A methionine in a loop of the target, a protein-glutamate methylesterase from Bacillaceae, offered a flexible, nonpolar side chain for a binder to gather around. The starting design, a helical minibinder of 83 residues, met it with its third and fourth helices.

Target: MMIERNQVNDRNGHSVIVAIGSSTGGPNALQKLFEQLPHHLSYPIVIAQHMPGHFTALLAKRLNEQFSFQIKEAQHDEVVQNGVVYIAPGGWQTTLVQKGNRAFFKITEPHQADLYHPSINTLFASTTFFNKKILVVLTGMGRDGSASLQAVKQSGGCTILAEAKESAIISGMPDAAIKTGQVDWELTHIDIGKWLHERGGSL

Starting binder: MTAWERFLEYIEEADDDFDEEELEEFLEELSYEELVEILREINEILSEVDEEELEEHFREIIYVVVAYFEEERFFGRRARRRR

In silico complex, binder last:
Amino acid sequence: MMIERNQVNDRNGHSVIVAIGSSTGGPNALQKLFEQLPHHLSYPIVIAQHMPGHFTALLAKRLNEQFSFQIKEAQHDEVVQNGVVYIAPGGWQTTLVQKGNRAFFKITEPHQADLYHPSINTLFASTTFFNKKILVVLTGMGRDGSASLQAVKQSGGCTILAEAKESAIISGMPDAAIKTGQVDWELTHIDIGKWLHERGGSL
Amino acid sequence: MTAWERFLEYIEEADDDFDEEELEEFLEELSYEELVEILREINEILSEVDEEELEEHFREIIYVVVAYFEEERFFGRRARRRR
């Protein structure tokens, strides 16, 4: 180190997290969104895709082969690094935890009552300690992701995007998010990617 | 008949005797647009009923349809054999 910059992350304009929730139609939407991103990301992206464990590893591998930025499954106790896209491993719950001036993944077994693993709500709720949060709800059935939006918005520095009906193969999850009144932008998955691109260097 | 109506007839004929392989064979005969039609009809049902309130075999059917769509659309057939 560097001097103490590592200990004061919460006021830093670079203390940013992008968290994305997706379900049915998600892999295609993610691919199209990522096609719009810059070759080098200045922030981390974490994805909770409703998908079994065997498939989240395959999804990460497939996307990683297509793009210049690294895409991988999140691992327990791994440090969250800018420029990396993380996919929450299927069959587990993934949360972000703060230890000093860094963020780490915490990967735990779901409770028996948990309907989803990964849960989008669980991931989103864990972002509150970041100075800036960008939450994205893409195509899917159900309403996972929606219950956490108000609390994250209230933590400050939060922008919420939902996939527009025009691009969402299944609009259930984005519609539920929009109905909460917390969504700032309704954009196609391509335009969400462009939105992140235009703000990625200055987030 | 619509793809949704054919799907409903398939489910009614299967009743409680769900067979994942037979469902996958039915799905293999559908176009992309027909699969999306079925998925959207399922989504409309779920907008009025919580998924946890559905009968277990119907949730299993939904799971197979969704898994089939993702595997064929994004991963291709070889991905299924690795499960």

The methionine was target Met141, contacted by binder Leu39, Ile42, Leu46 and Val66. Every mutation below was made in the binder, on the best design so far, called the incumbent. All structures and outcomes were computed predictions, plausible but untested by experiment.

## Design 1: Glu70, Phe74, Arg83

Glu70Leu/Phe74Leu/Arg83Gln gave a far poorer predicted binder than the start, and could not be placed reliably on the target. In helix 4, Glu70 had hydrogen-bonded to the backbone of target Gly25, while Phe74 had lain against target Pro27, Gln31, Leu59, Arg62 and Leu63. Terminal Arg83 had no steady partner. A leucine side chain can neither form that bond nor cover as much surface as the ring, so either helix mutation could have been responsible.

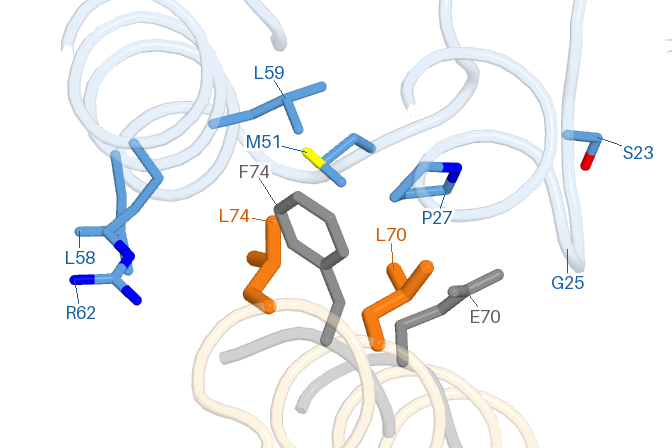
Phe74Leu and Glu70Leu near target Gly25, Pro27, Leu59 and Arg62, with old side chains gray, new ones orange and target residues blue. Throughout, dashed lines are the polar contacts of just the one model drawn; the discussion ignores those that don't recur across predictions.

## Design 2: Arg80

With the incumbent as baseline, Arg80Phe left predicted affinity about level. Neither side chain at this helix 5 position kept in contact with the target, and the starting design was retained.

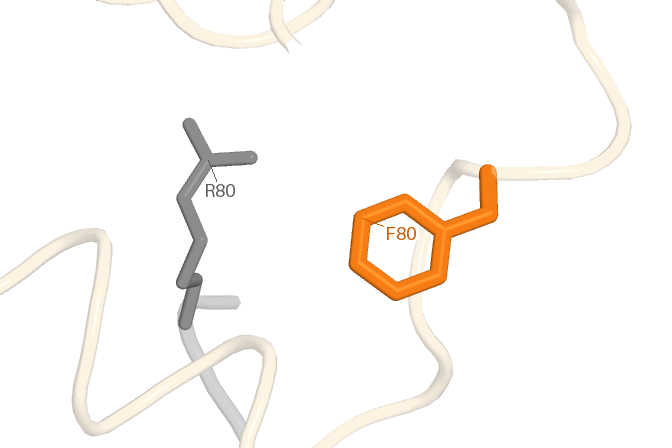
Arg80Phe, with the old binder laid onto the new pose and no target residue close enough to draw.

## Design 3: Leu39, Ile42

Leu39Met/Ile42Phe made modelled binding weaker. Both helix 3 positions still touched target Met141, and position 39 kept target Thr24. Binder Asn43 also reached Met141, but binder Tyr63 lost target Pro52. The new shapes may have disturbed the fit, though neither was tested alone.

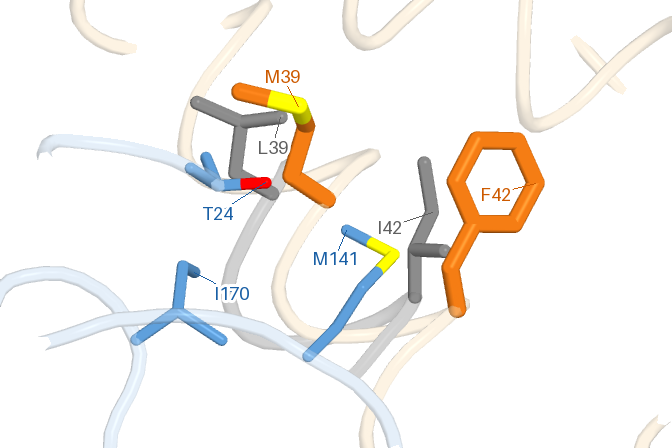
Leu39Met and Ile42Phe beside target Thr24, Met141 and Ile170.

## Design 4: Asp50

Asp50Gly was predicted to be neutral for binding and was not kept. In the loop after helix 3, Asp50 had formed a salt bridge with target Arg143, which glycine only grazed. The charge pair therefore appeared dispensable, as salt bridges often are when water competes for them.

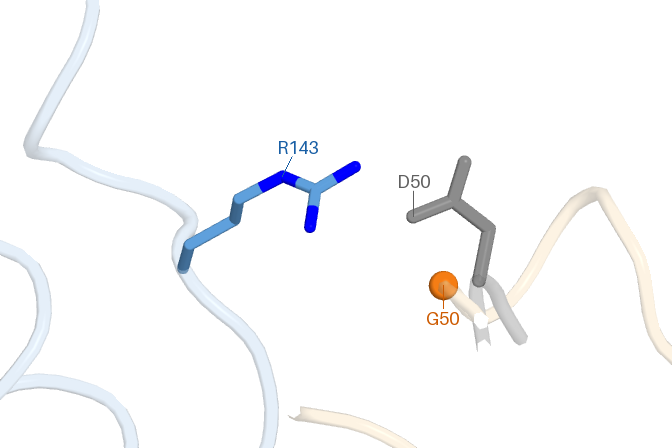
Asp50Gly beside target Arg143.

## Design 5: Asp50 again

Asp50Ser gave a poorer predicted binder than the incumbent. Serine lost hold of target Arg143, and binder Tyr63 left target Pro52. Since glycine had given up the salt bridge without evident cost, that loss alone could not explain the result.

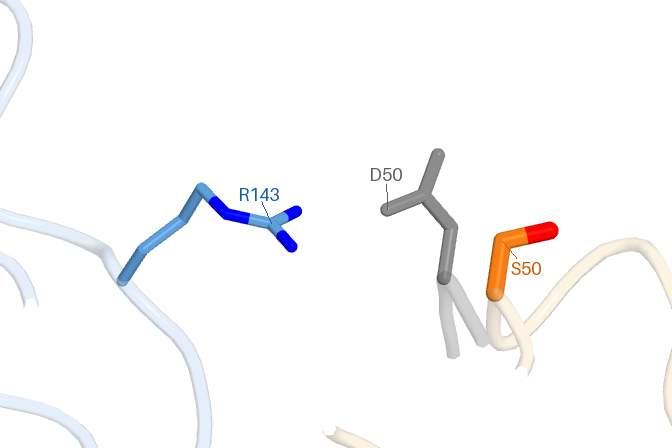
Asp50Ser beside target Arg143.

## Design 6: Glu71

Glu71Met kept computed affinity near baseline and was set aside. Both side chains rested against target Phe55 from helix 4, suggesting that this contact did not depend on charge.

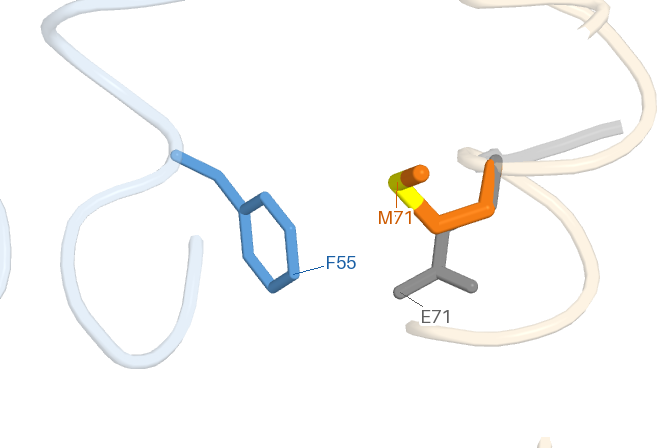
Glu71Met beside target Phe55.

## Design 7: Asp50, Phe69, Phe74

Asp50Tyr/Phe69Ser/Phe74Gln made predicted binding weaker. Tyr50 lay against target Arg143 in place of the salt bridge. In helix 4, Ser69 lost target Ile169, and Gln74 exchanged the ring's broad footprint for contact with target Leu58 and Arg62, including a hydrogen bond to the Leu58 backbone.

The binder also shifted: its Glu70 left target Gly25 and Pro27, and its Glu55 replaced its Glu51 in bonding to target Tyr116. Reduced nonpolar burial was a plausible cause, but no mutation was isolated.

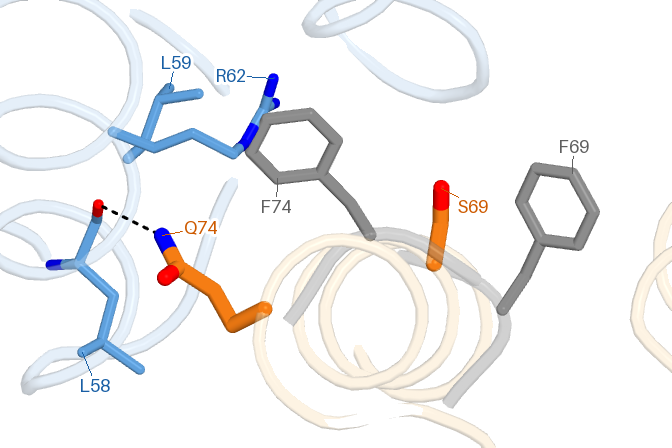
Phe74Gln and Phe69Ser with target Leu58, Leu59 and Arg62, the old binder laid onto the new pose.

## Design 8: Val66, Phe75, Ala79

Val66Phe/Phe75Met/Ala79Glu was predicted to be highly detrimental, leaving the bound arrangement uncertain. In helix 4, Val66 had touched target Met141, and Phe75 had sat among target Met51, Phe55, Leu58 and Leu59. Ala79, in helix 5, had no lasting contact. Crowding at 66 and loss of the ring at 75 were both possible explanations.

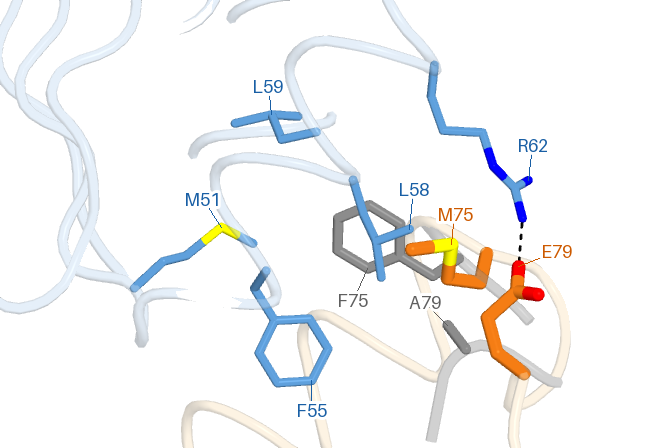
Phe75Met and Ala79Glu with target Met51, Phe55, Leu58, Leu59 and Arg62.

## Design 9: Arg73

Arg73Thr gave a better predicted binder, which became the incumbent. Arginine had only brushed target Asn28 from helix 4, and threonine made no steady contact, although binder Glu70 now reached target Met51. The benefit may have been indirect, as these contacts did little to explain it.

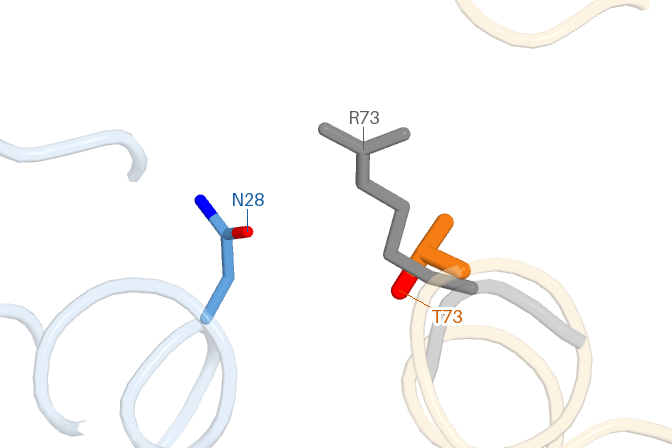
Arg73Thr near target Asn28.

## Design 10: Phe75

Against the new incumbent, Phe75Tyr lowered predicted affinity. Phe75 had contacted target Met51, Leu58, Leu59 and Arg62, with its backbone hydrogen-bonded to that arginine. Tyrosine touched only target Phe55 and Leu58. A hydroxyl is costly to bury without a partner, and probably suited this largely nonpolar patch poorly.

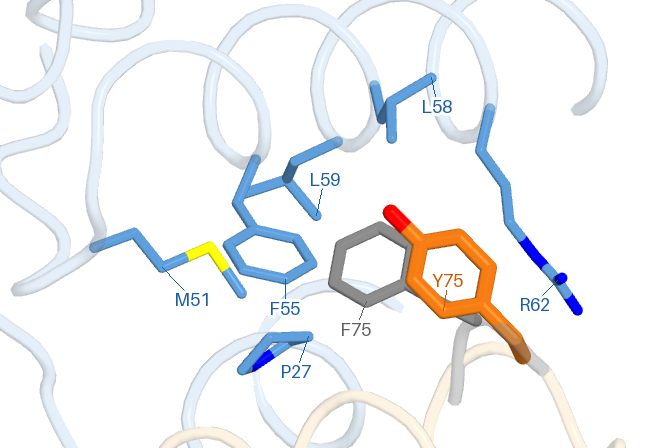
Phe75Tyr with target Met51, Phe55, Leu58, Leu59 and Arg62.

## Design 11: Glu71, Phe74, Phe75

Glu71Pro/Phe74Val/Phe75Gly made modelled binding far weaker, and no dependable complex emerged. The mutations removed both rings that had covered target Leu59 and Arg62, along with the glutamate against target Phe55. Proline and glycine also tend to destabilize helices, so helix 4 itself may have suffered.

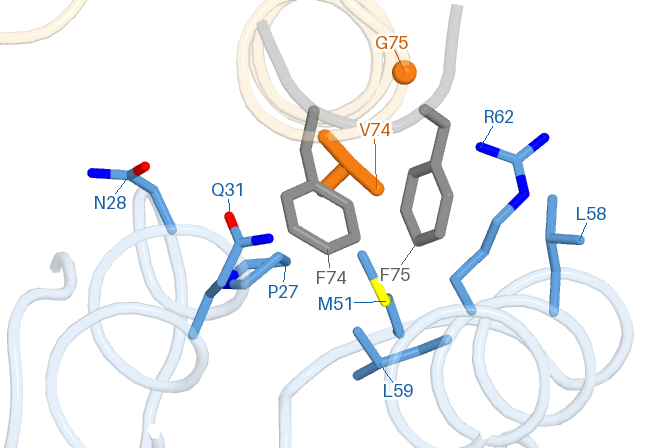
Phe74Val and Phe75Gly laid onto the earlier design's pose, with target Pro27, Met51, Leu58, Leu59 and Arg62.

## Design 12: Asp50, Glu51, Glu71

Asp50Trp/Glu51Leu/Glu71Trp was predicted to be detrimental to binding. In the loop, Trp50 touched target Arg143 without a salt bridge, and Leu51 touched target Leu115 and Tyr116 but lost the hydrogen bond to that tyrosine. Trp71 reached target Leu58 as well as Phe55, while binder Glu70 lost target Met51. The added nonpolar contact apparently did not repay the costs.

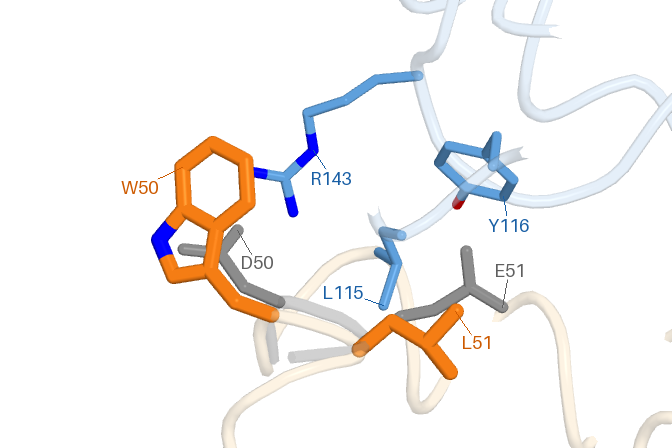
Glu51Leu and Asp50Trp with target Leu115, Tyr116 and Arg143.

## Design 13: Asn43

Asn43Gln, in helix 3, gave a poorer predicted binder than the incumbent. The longer amide kept target Ile170, reached target Gly172 and bonded to the backbone of target Gly142. However, binder Phe75 lost its backbone bond to target Arg62, so a local gain may have been paid for elsewhere.

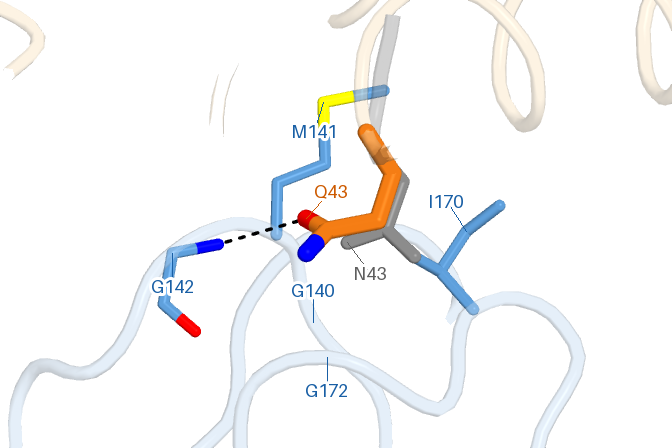
Asn43Gln with target Met141, Gly142, Ile170 and Gly172.

## Design 14: Asn43, Asp50, Arg80

Relative to the incumbent, Asn43Asp/Asp50Tyr/Arg80Phe raised predicted affinity, and all three were carried forward. Asp43 kept target Ile170 and added target Met141 and a hydrogen bond to target Gly172, whose backbone NH would suit a carboxylate. Tyr50 traded the salt bridge for packing against target Arg143, and Phe80 now touched target Leu58.

The backbone of binder Leu46 also bonded to target Arg143, and binder Glu52 met target Leu115. Arg80Phe alone had been neutral in an earlier background, and the credit here could not be divided.

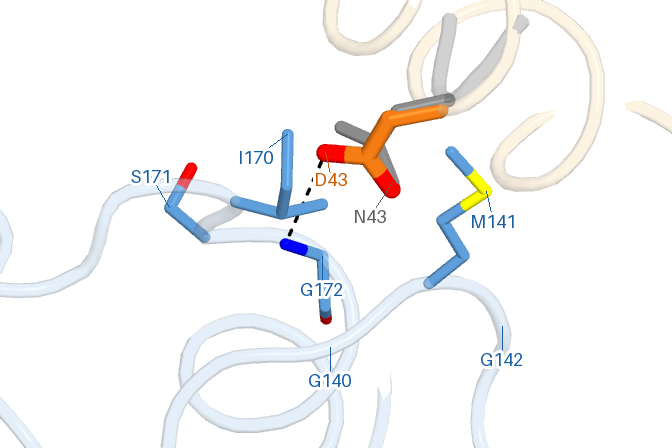
Asn43Asp with target Met141, Ile170, Ser171 and Gly172.

## Design 15: Tyr63, Glu70

Tyr63Trp/Glu70Asn, both in helix 4, made computed binding stronger and produced the next incumbent. Tyr63 by then had no steady partner, whereas the larger tryptophan reached target His50 and Met51. Asn70 kept the bond to target Gly25 and contact with Pro27, adding target Met51 and a bond to the backbone of target Ser23. An amide both donates and accepts hydrogen bonds, which may have suited this loop.

Elsewhere, binder Leu39, Leu46 and Arg59 gained target Ile170, Gly142 and Leu115 respectively, while binder Phe75 lost target Met51. Neither mutation was tested separately.

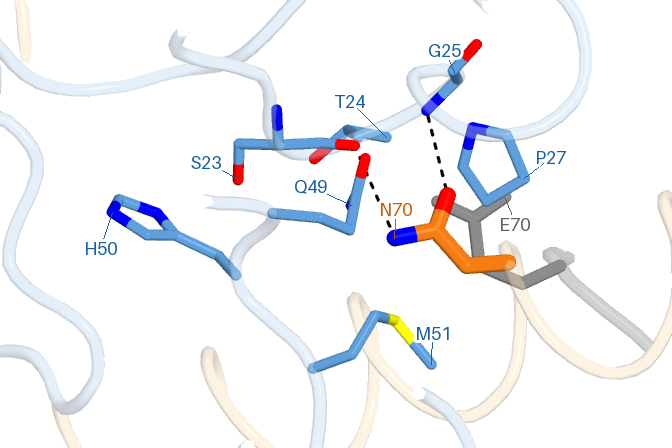
Glu70Asn with target Ser23, Gly25, Pro27 and Met51.

## Design 16: Glu71 again

Glu71Phe was predicted to be neutral and was not adopted. The ring kept target Phe55 and added target Leu58, and binder Trp63 gained target Pro52. As with methionine here, a more hydrophobic side chain brought no clear advantage.

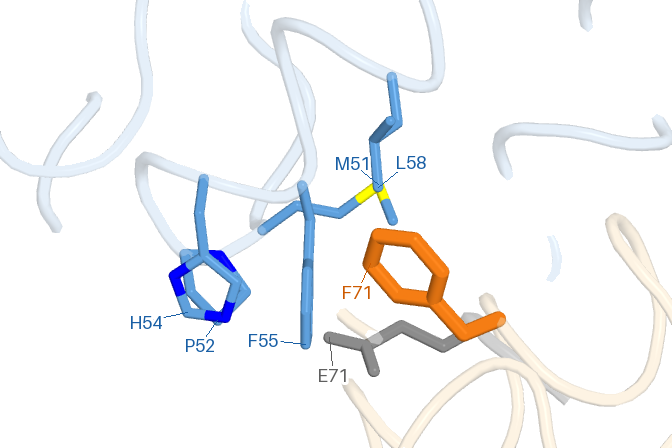
Glu71Phe with target Pro52, Phe55 and Leu58.

## Design 17: Ala14, Asp43, Val66

Ala14Met/Asp43Gln/Val66Met gave a binder predicted to be on par with the incumbent, which stayed. Position 14, in helix 1, remained outside the interface. Gln43 bonded to the backbone of target Gly142 instead of Gly172, and Met66 added target His50 to valine's partners, target Thr24 and Met141. Since glutamine at 43 had earlier fared worse than asparagine, opposing effects may have cancelled.

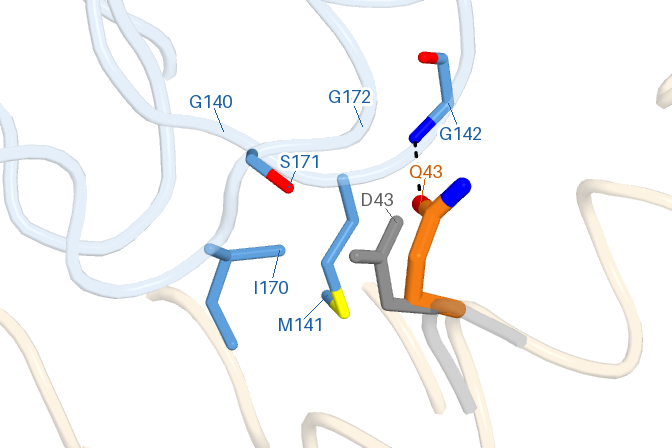
Asp43Gln with target Met141, Gly142, Ile170 and Gly172.

## What the predictions favored

The best overall was design 15, carrying Asn43Asp/Asp50Tyr/Tyr63Trp/Glu70Asn/Arg73Thr/Arg80Phe. It was predicted to bind far better than the start, with a confidently modelled interface.

Final binder: MTAWERFLEYIEEADDDFDEEELEEFLEELSYEELVEILREIDEILSEVYEEELEEHFREIIWVVVAYFNEETFFGRRAFRRR

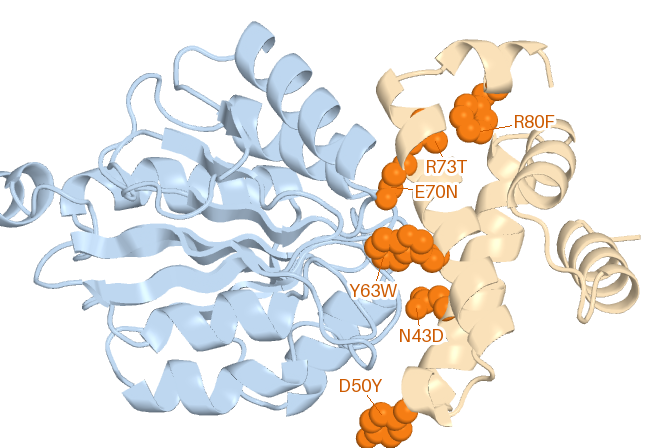
The final complex, with the target pale blue, the binder pale orange and side chains that differ from the start as orange spheres.

The predictions favored phenylalanines at binder positions 74 and 75, against the target's helical patch around Pro27, Phe55, Leu58 and Leu59. Around target Met141, the best design kept aliphatic Leu39, Ile42, Leu46 and Val66, with its Phe69 on target Ile169.

They also favored short polar side chains facing target backbone, Asp43 and Asn70, and aromatic ones, Tyr50 on target Arg143 and Trp63 on target His50 and Met51, although these all arrived in combinations. Binder Glu51 kept its bond to target Tyr116. Thr73, the only gain isolated by a single mutation, hydrogen-bonded to target Asn28 in the final model, where binder Phe80 had no steady contact.

Hydrophobic replacements at binder position 71 offered little. The predictions disfavored tyrosine at 75, serine at 50, Asn43Gln alone and Leu39Met/Ile42Phe together. Above all, they argued for leaving binder Phe74 and Phe75 intact, since every design that replaced either was expected to bind more weakly.